The target is 5-hydroxyisourate hydrolase, a bacterial enzyme of uric acid breakdown. The site is a patch of strands and neighboring loops, where leucines and aromatic rings lie among polar and charged side chains.

The target sequence: MSQTRIHQLKQILLACALAGATTFAAAAPNPLSVHVLDLQSGQPTAGVRVTLEQRAGEGWRALAAGVTNAQGRIAALYPEDKAMAAGDYRIVFETGEHYARLKQDTFFPRIPVEFKVGGSAQHYHVPLLLSPFGYSTYRGN

The starting design, a 65-residue minibinder with three helices: GLEEIFENYAKFFEENGIEDPEELFEQQMEQIAKLADEAGNEKVLEFYKEQKELFDKFKEFLKKR

Predicted starting complex, target first:
């Protein structure tokens, strides 16, 4: 019995090491993600179109776009296989379209969220707590 | 029901690393209050009252967790 337990422990340790090494070899996560919650329903907000823009002179250049999934998320909003350059960015949530589909009034035709990218941060996560006449955002994890 | 909504709020805050949910609700309440005051809009005022009640109930929900 004790020899059988030692062999089992060796197999478990080897499997964990291989699984851990495989996990660490996975591609780096996308540098930008968003997550939207509808405060009225308490549900993640699916189907919200979101555009990422980068400041270019006095204006903005569109870099990417996505639509929130069934969990209210866009996990990968930044163009794939590119490091996020330092600079000023804007995420534009097309929340007016969302409320129009629900036949509800809103004060906001859309919600732009500007933020700076710099320092050593490797991931930016932008949650949005959404209601028709107010919103809140936070730099999340 | 309200408990399901509040559980979903709590889950959202946890999943997104939001440590001060009261601050985020207060930001919303301030925005809505300004709109209700500036516009004199009964619809926005009614929304303010509903959101304040919801937020107050959520605070009580958090005390019980």
């Amino acid at each position: 019995m004790s020899q059988t337990r030692i062999h089992q422990l060796k197999q478990i340790l080897l499997a964990c090491a291989l699984a851990g090494a495989t996990t660490f070899a996975a591609a780096a996560p996308n540098p930008l993600s968003v997550h939207v919650l509808d405060l009225q329903s308490g549900q993640p907000t699916a189907g919200v179109r979101v555009t990422l823009e980068q400041r270019a002179g006095e204006g903005w250049r569109a870099l990417a776009a996505g639509v929130t999934n069934a969990q209210g998320r866009i996990a990968a909003l930044y163009p794939e296989d590119k490091a996020m350059a330092a600079g000023d960015y804007r995420i534009v949530f097309e929340t007016g379209e969302h409320y129009a589909r629900l036949k509800q009034d809103t004060f906001f035709p859309r919600i732009p969220v500007e933020f700076k990218v710099g320092g050593s941060a490797q991931h930016y996560h932008v949650p949005l707590l959404l209601s028709p006449f107010g919103y809140s955002t936070y730099r999340g994890n | 029901g309200l408990e399901e909504i509040f559980e979903n709020y709590a889950k959202f805050f946890e999943e997104n690393g939001i440590e001060d949910p009261e601050e985020l609700f207060e930001q919303q309440m301030e925005q809505i209050a300004k709109l209700a005051d500036e516009a004199g809009n009964e619809k926005v005022l009614e929304f303010y009252k509903e959101q304040k009640e919801l937020f107050d109930k959520f605070k009580e929900f958090l005390k019980k967790r």

All the structures and binding effects here are computed, and it would take experiments to confirm them. Each mutant is compared with the parent, meaning the best design so far.

We begin with Q28A, in the binder's second helix. The glutamine hydrogen-bonds to the target's S131 and L129 backbone and rests against Y135. In the presence of Q28A, predicted binding appears enhanced. Alanine keeps only the Y135 contact, while the binder's Q51 reaches the target's Q40. Perhaps those hydrogen bonds did not repay the cost of burying a polar group. This mutant becomes the parent.

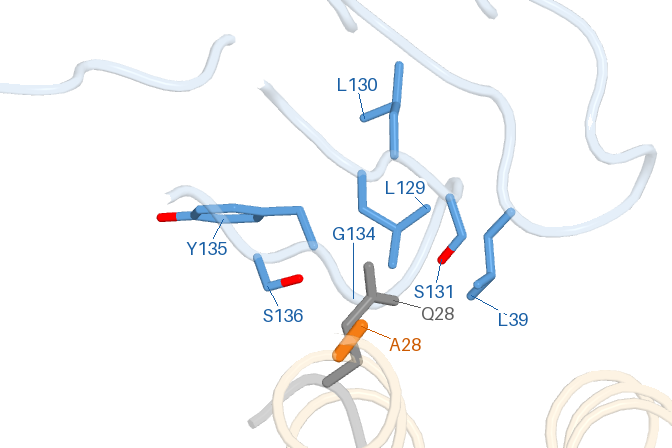
Q28A near the target's L129, S131 and Y135, with the old side chain gray, the new one orange and target residues blue. Each close-up shows one of several predicted models, with close polar atoms joined by dashes; the discussion ignores those that don't recur across predictions.

L35V shortens a leucine on the same helix that touches the target's F107 and F133. Under L35V, modelled binding is about the same. Valine reaches both rings, so a smaller greasy side chain seems sufficient in this pose. The parent stays.

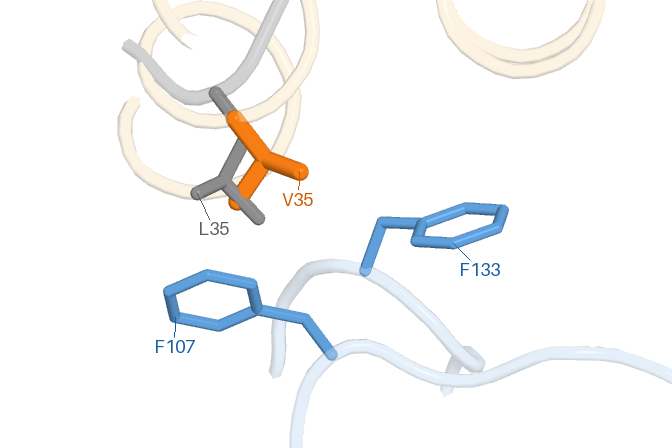
L35V beside the target's F107 and F133.

E15Q removes the charge from a first-helix glutamate that forms a salt bridge with the target's R73. When you put E15Q into the binder, predicted affinity falls sharply, and the model cannot place the mutant reliably. Glutamine is nearly the same shape, which points to the charge as what matters.

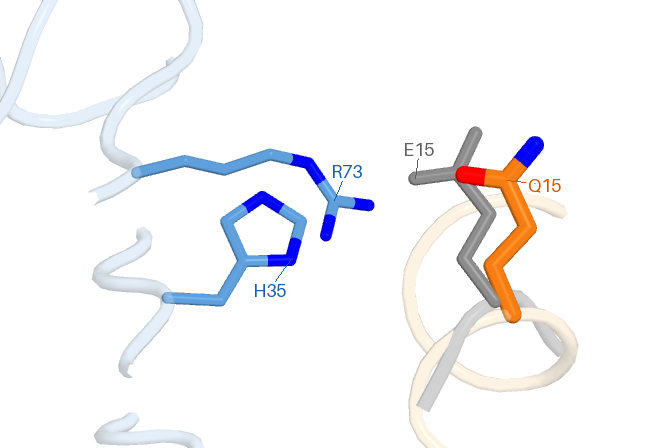
E15Q laid onto the parent's pose, near the target's H35 and R73.

A28E puts an acid in place of the alanine touching the target's Y135. The model says A28E greatly weakens the interface. Glutamate hydrogen-bonds to S131, as glutamine did, and touches G134 and Y135. Partly burying a charge probably costs more than that bond returns.

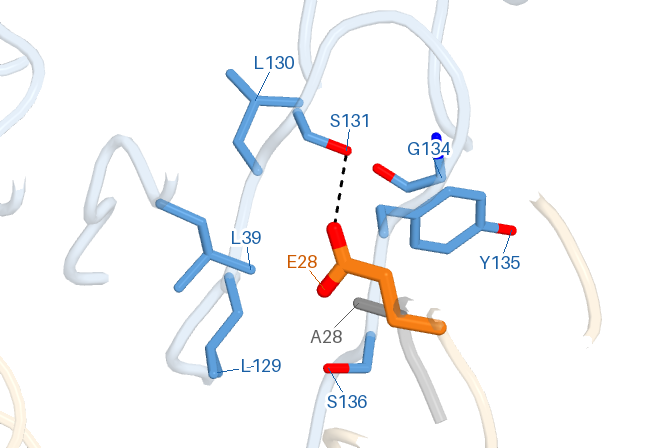
A28E among the target's S131, G134 and Y135.

F12Y adds a hydroxyl to a first-helix ring nestled against the target's H35, L37 and P127. In the presence of F12Y, computed binding appears greatly diminished. No dependable pose emerges, possibly because the hydroxyl finds neither room nor a partner.

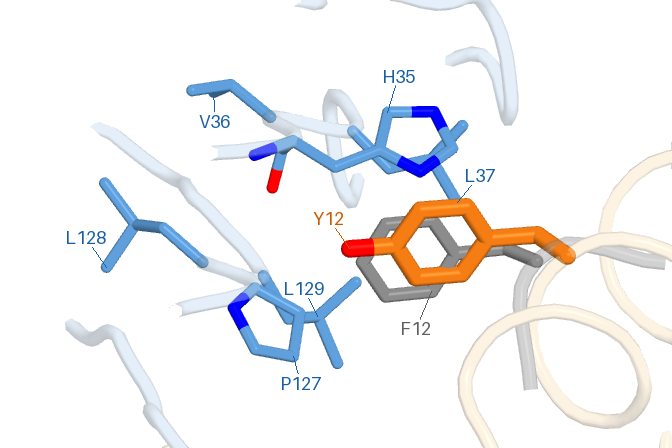
F12Y overlaid on the parent's pose, by the target's H35, L37 and P127.

I32S replaces a second-helix isoleucine lying against the target's F133 and G134. Under I32S, predicted binding is worse. Serine still touches F133, and the two backbones hydrogen-bond, but the binder's F25 and Q51 lose their contacts with the target's L129 and Q40. The missing hydrophobic bulk is a likely cause.

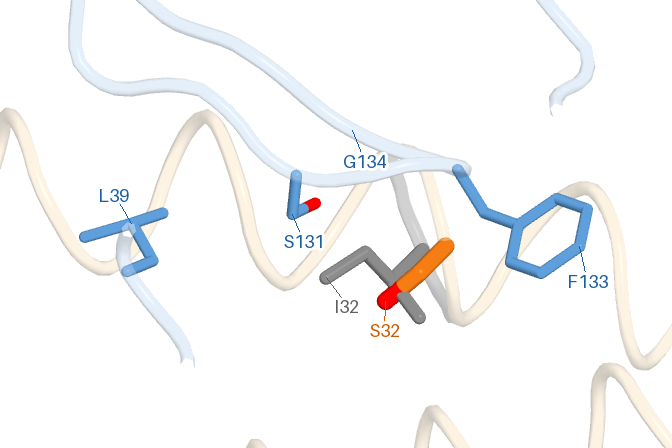
I32S beside the target's F133 and G134.

N8W changes a first-helix asparagine that sits against the target's G42 and hydrogen-bonds to its backbone. When you put N8W into the binder, expected affinity drops steeply, with no trustworthy pose. Tryptophan may be too large to approach this loop and make the same bond.

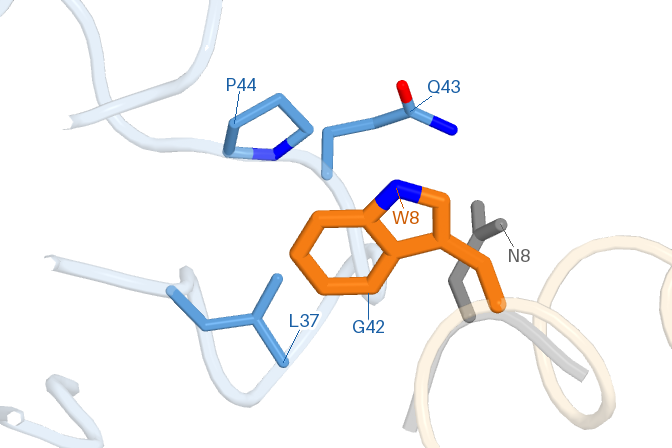
N8W superimposed on the parent's pose, near the target's L37, G42 and Q43.

F47L swaps out a third-helix ring that contacts the target's Q40, S131, P132 and F133. The model says F47L weakens the interface severely. Leucine keeps Q40 and F133 but loses S131 and P132, suggesting that it cannot cover the surface a flat ring does.

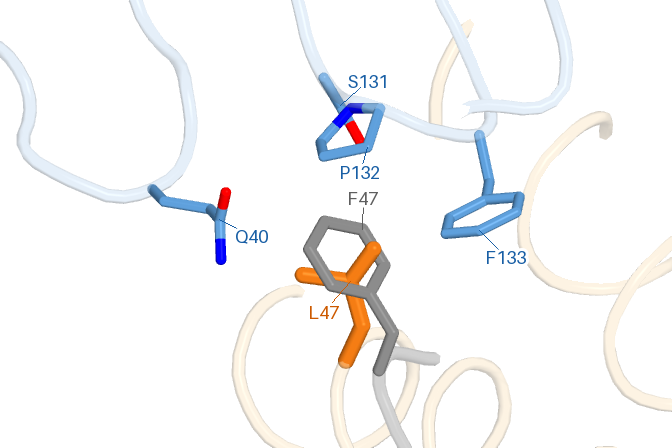
F47L among the target's Q40, S131, P132 and F133.

G17L adds a side chain in the binder's first loop, where glycine only grazes the target's Y138 and N141. In the presence of G17L, predicted binding appears essentially unaffected. Leucine touches N141, while the binder's N16 loses its backbone hydrogen bond to that residue. The changes may cancel, and the parent stays.

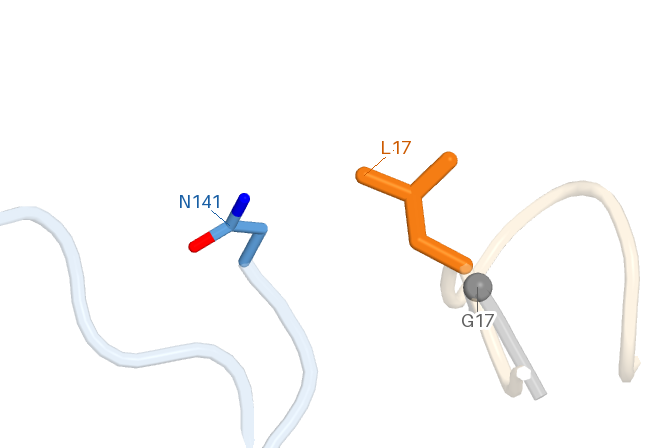
G17L next to the target's N141.

I32N returns to the isoleucine against the target's F133 and G134. Under I32N, computed binding is worse. Asparagine merely brushes G134 and Y135, and the binder's L24 lets go of the target's S136. As with serine, a polar group seems a poor substitute here.

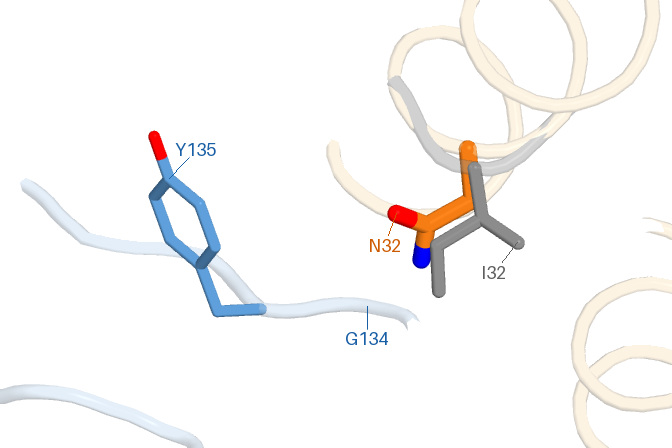
I32N near the target's G134 and Y135, with the parent laid onto the new pose.

F47M puts a flexible chain in place of the ring touching the target's Q40 and S131 through F133. When you put F47M into the binder, predicted affinity falls. Methionine holds P132 and F133 but loses Q40 and S131. The setback is smaller than with leucine, though both results suggest a need for the ring's breadth.

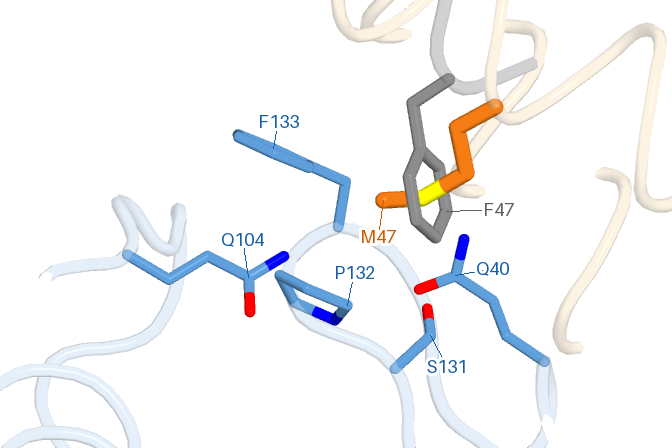
F47M with the target's Q40, S131, P132 and F133.

L24K changes a second-helix leucine that touches the target's S136 and Y138 and hydrogen-bonds to S136 through its backbone. The model says L24K strengthens the interface. Lysine keeps that bond and the Y138 contact but no longer packs against S136. It gains no salt bridge, and the contacts do not explain the improvement. This is the new parent, carrying Q28A and L24K.

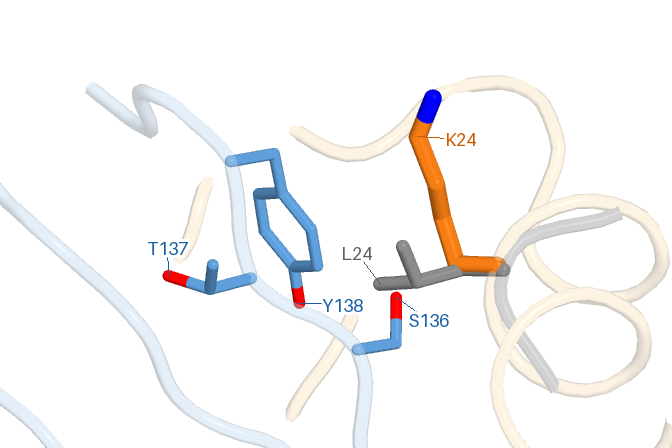
L24K beside the target's S136, T137 and Y138.

V44A trims a third-helix valine resting on the target's F133. In the presence of V44A, modelled binding appears diminished. Alanine still touches F133 but presumably covers less of the ring, and the binder's Q51 loses the target's Q40.

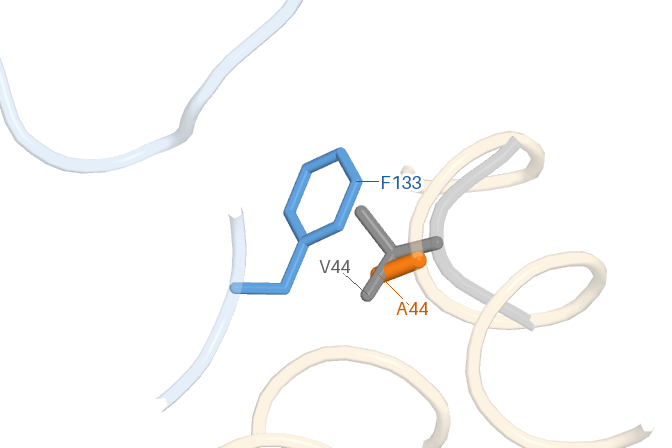
V44A by the target's F133, with the parent laid onto the new pose.

Y9G removes a first-helix tyrosine that lies against the target's L39 and G42 and hydrogen-bonds to the L39 backbone. Under Y9G, predicted binding is far worse, and the mutant's placement is uncertain. Glycine gives up the side chain's packing and bonding and may also loosen the helix; this mutant cannot separate those effects.

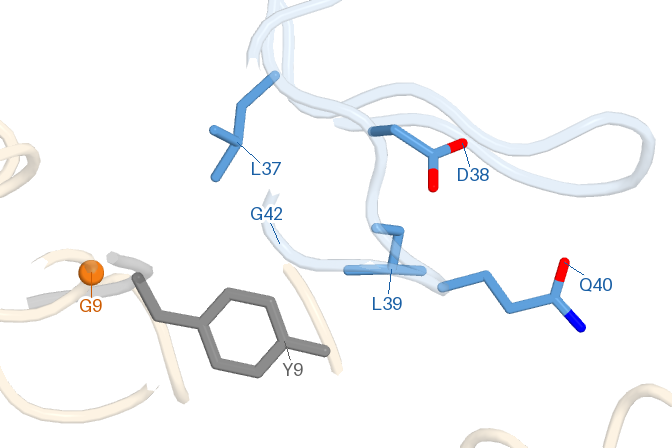
Y9G laid onto the parent's pose, near the target's L37, L39 and G42.

F12L replaces the ring against the target's H35, L37 and P127 with a branched chain. When you put F12L into the binder, computed affinity plunges, again without a reliable pose. Taken with F12Y, this suggests a spot closely fitted to phenylalanine.

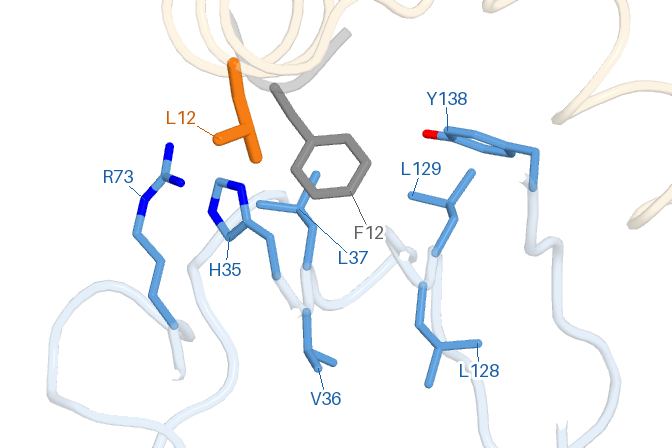
F12L overlaid on the parent's pose, near the target's H35, L37 and L129.

I18A shrinks a first-loop isoleucine that leans on the target's Y138. The model says I18A greatly strengthens the interface. Alanine makes no lasting contact, but the binder's Y9 gains the target's L37, N16 packs against H35, and Q31 hydrogen-bonds to S136. Meanwhile the binder's K24 loses its bond to S136, and F25 and A28 leave the target's L39 and Y135. Removing bulk may let the binder settle differently. I18A joins the parent.

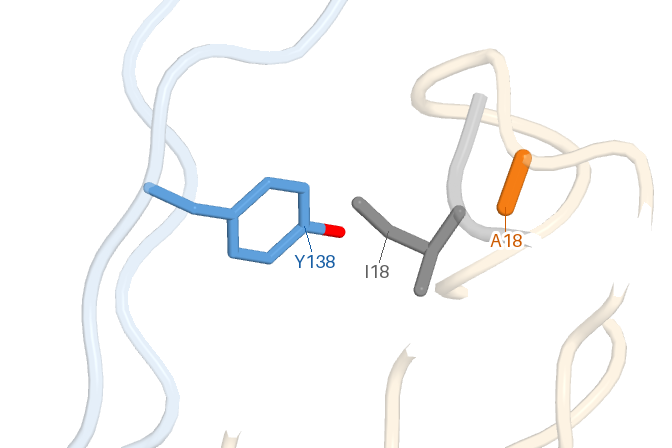
I18A next to the target's Y138.

L35V now comes up in this parent, where the leucine touches the target's F108 and Y135. In the presence of L35V, predicted binding appears diminished. Valine keeps F108 but loses Y135. A mutation that was neutral earlier now has a cost, probably because the shifted pose needs leucine's reach.

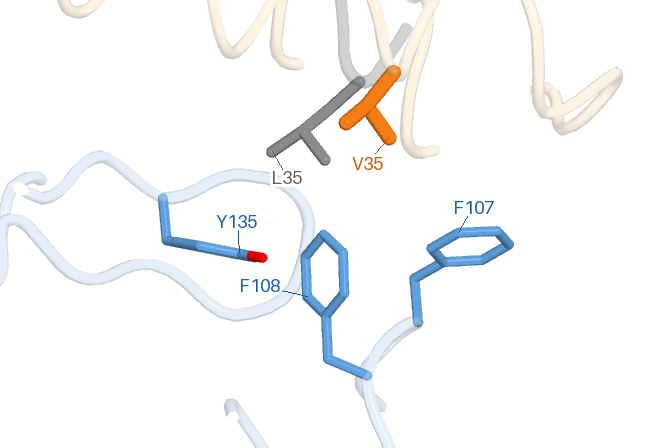
L35V among the target's F107, F108 and Y135.

The best design overall carries I18A, L24K and Q28A. It is predicted to bind far better than the start, and the model is confident in its interface.

The final sequence: GLEEIFENYAKFFEENGAEDPEEKFEQAMEQIAKLADEAGNEKVLEFYKEQKELFDKFKEFLKKR

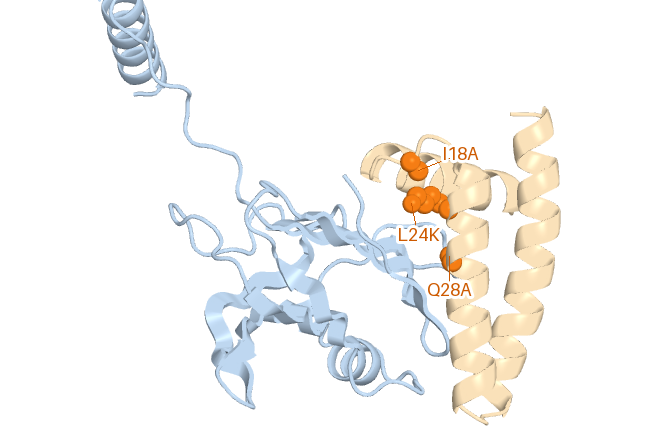
The final complex, with the target pale blue, the binder pale orange and side chains that differ from the start as orange spheres.

So what does this target want from a binder? On the first helix, the predictions favor phenylalanine at 12 against the target's H35, L37 and P127, a negative charge at 15 facing R73, and tyrosine at 9 and a compact hydrogen-bonding residue at 8 beside the L39 to G42 loop. The binder's N16 also hydrogen-bonds to the target's H35 and H125, and its K43 pairs with D105, though neither position was varied.

Around the target's F133 and its aromatic neighbors, the predictions favor hydrophobic cover from the binder's F47, V44 and L35. Isoleucine at 32 also beats polar replacements, although that comparison comes from the earlier pose.

Elsewhere they favor lysine over leucine at binder position 24, and alanine at 18 and 28, even at the price of contacts. They argue against an acid at 28, a bulky ring at 8, a neutral residue at 15, and trimming the hydrophobic anchors, including one that tolerated it before the pose shifted.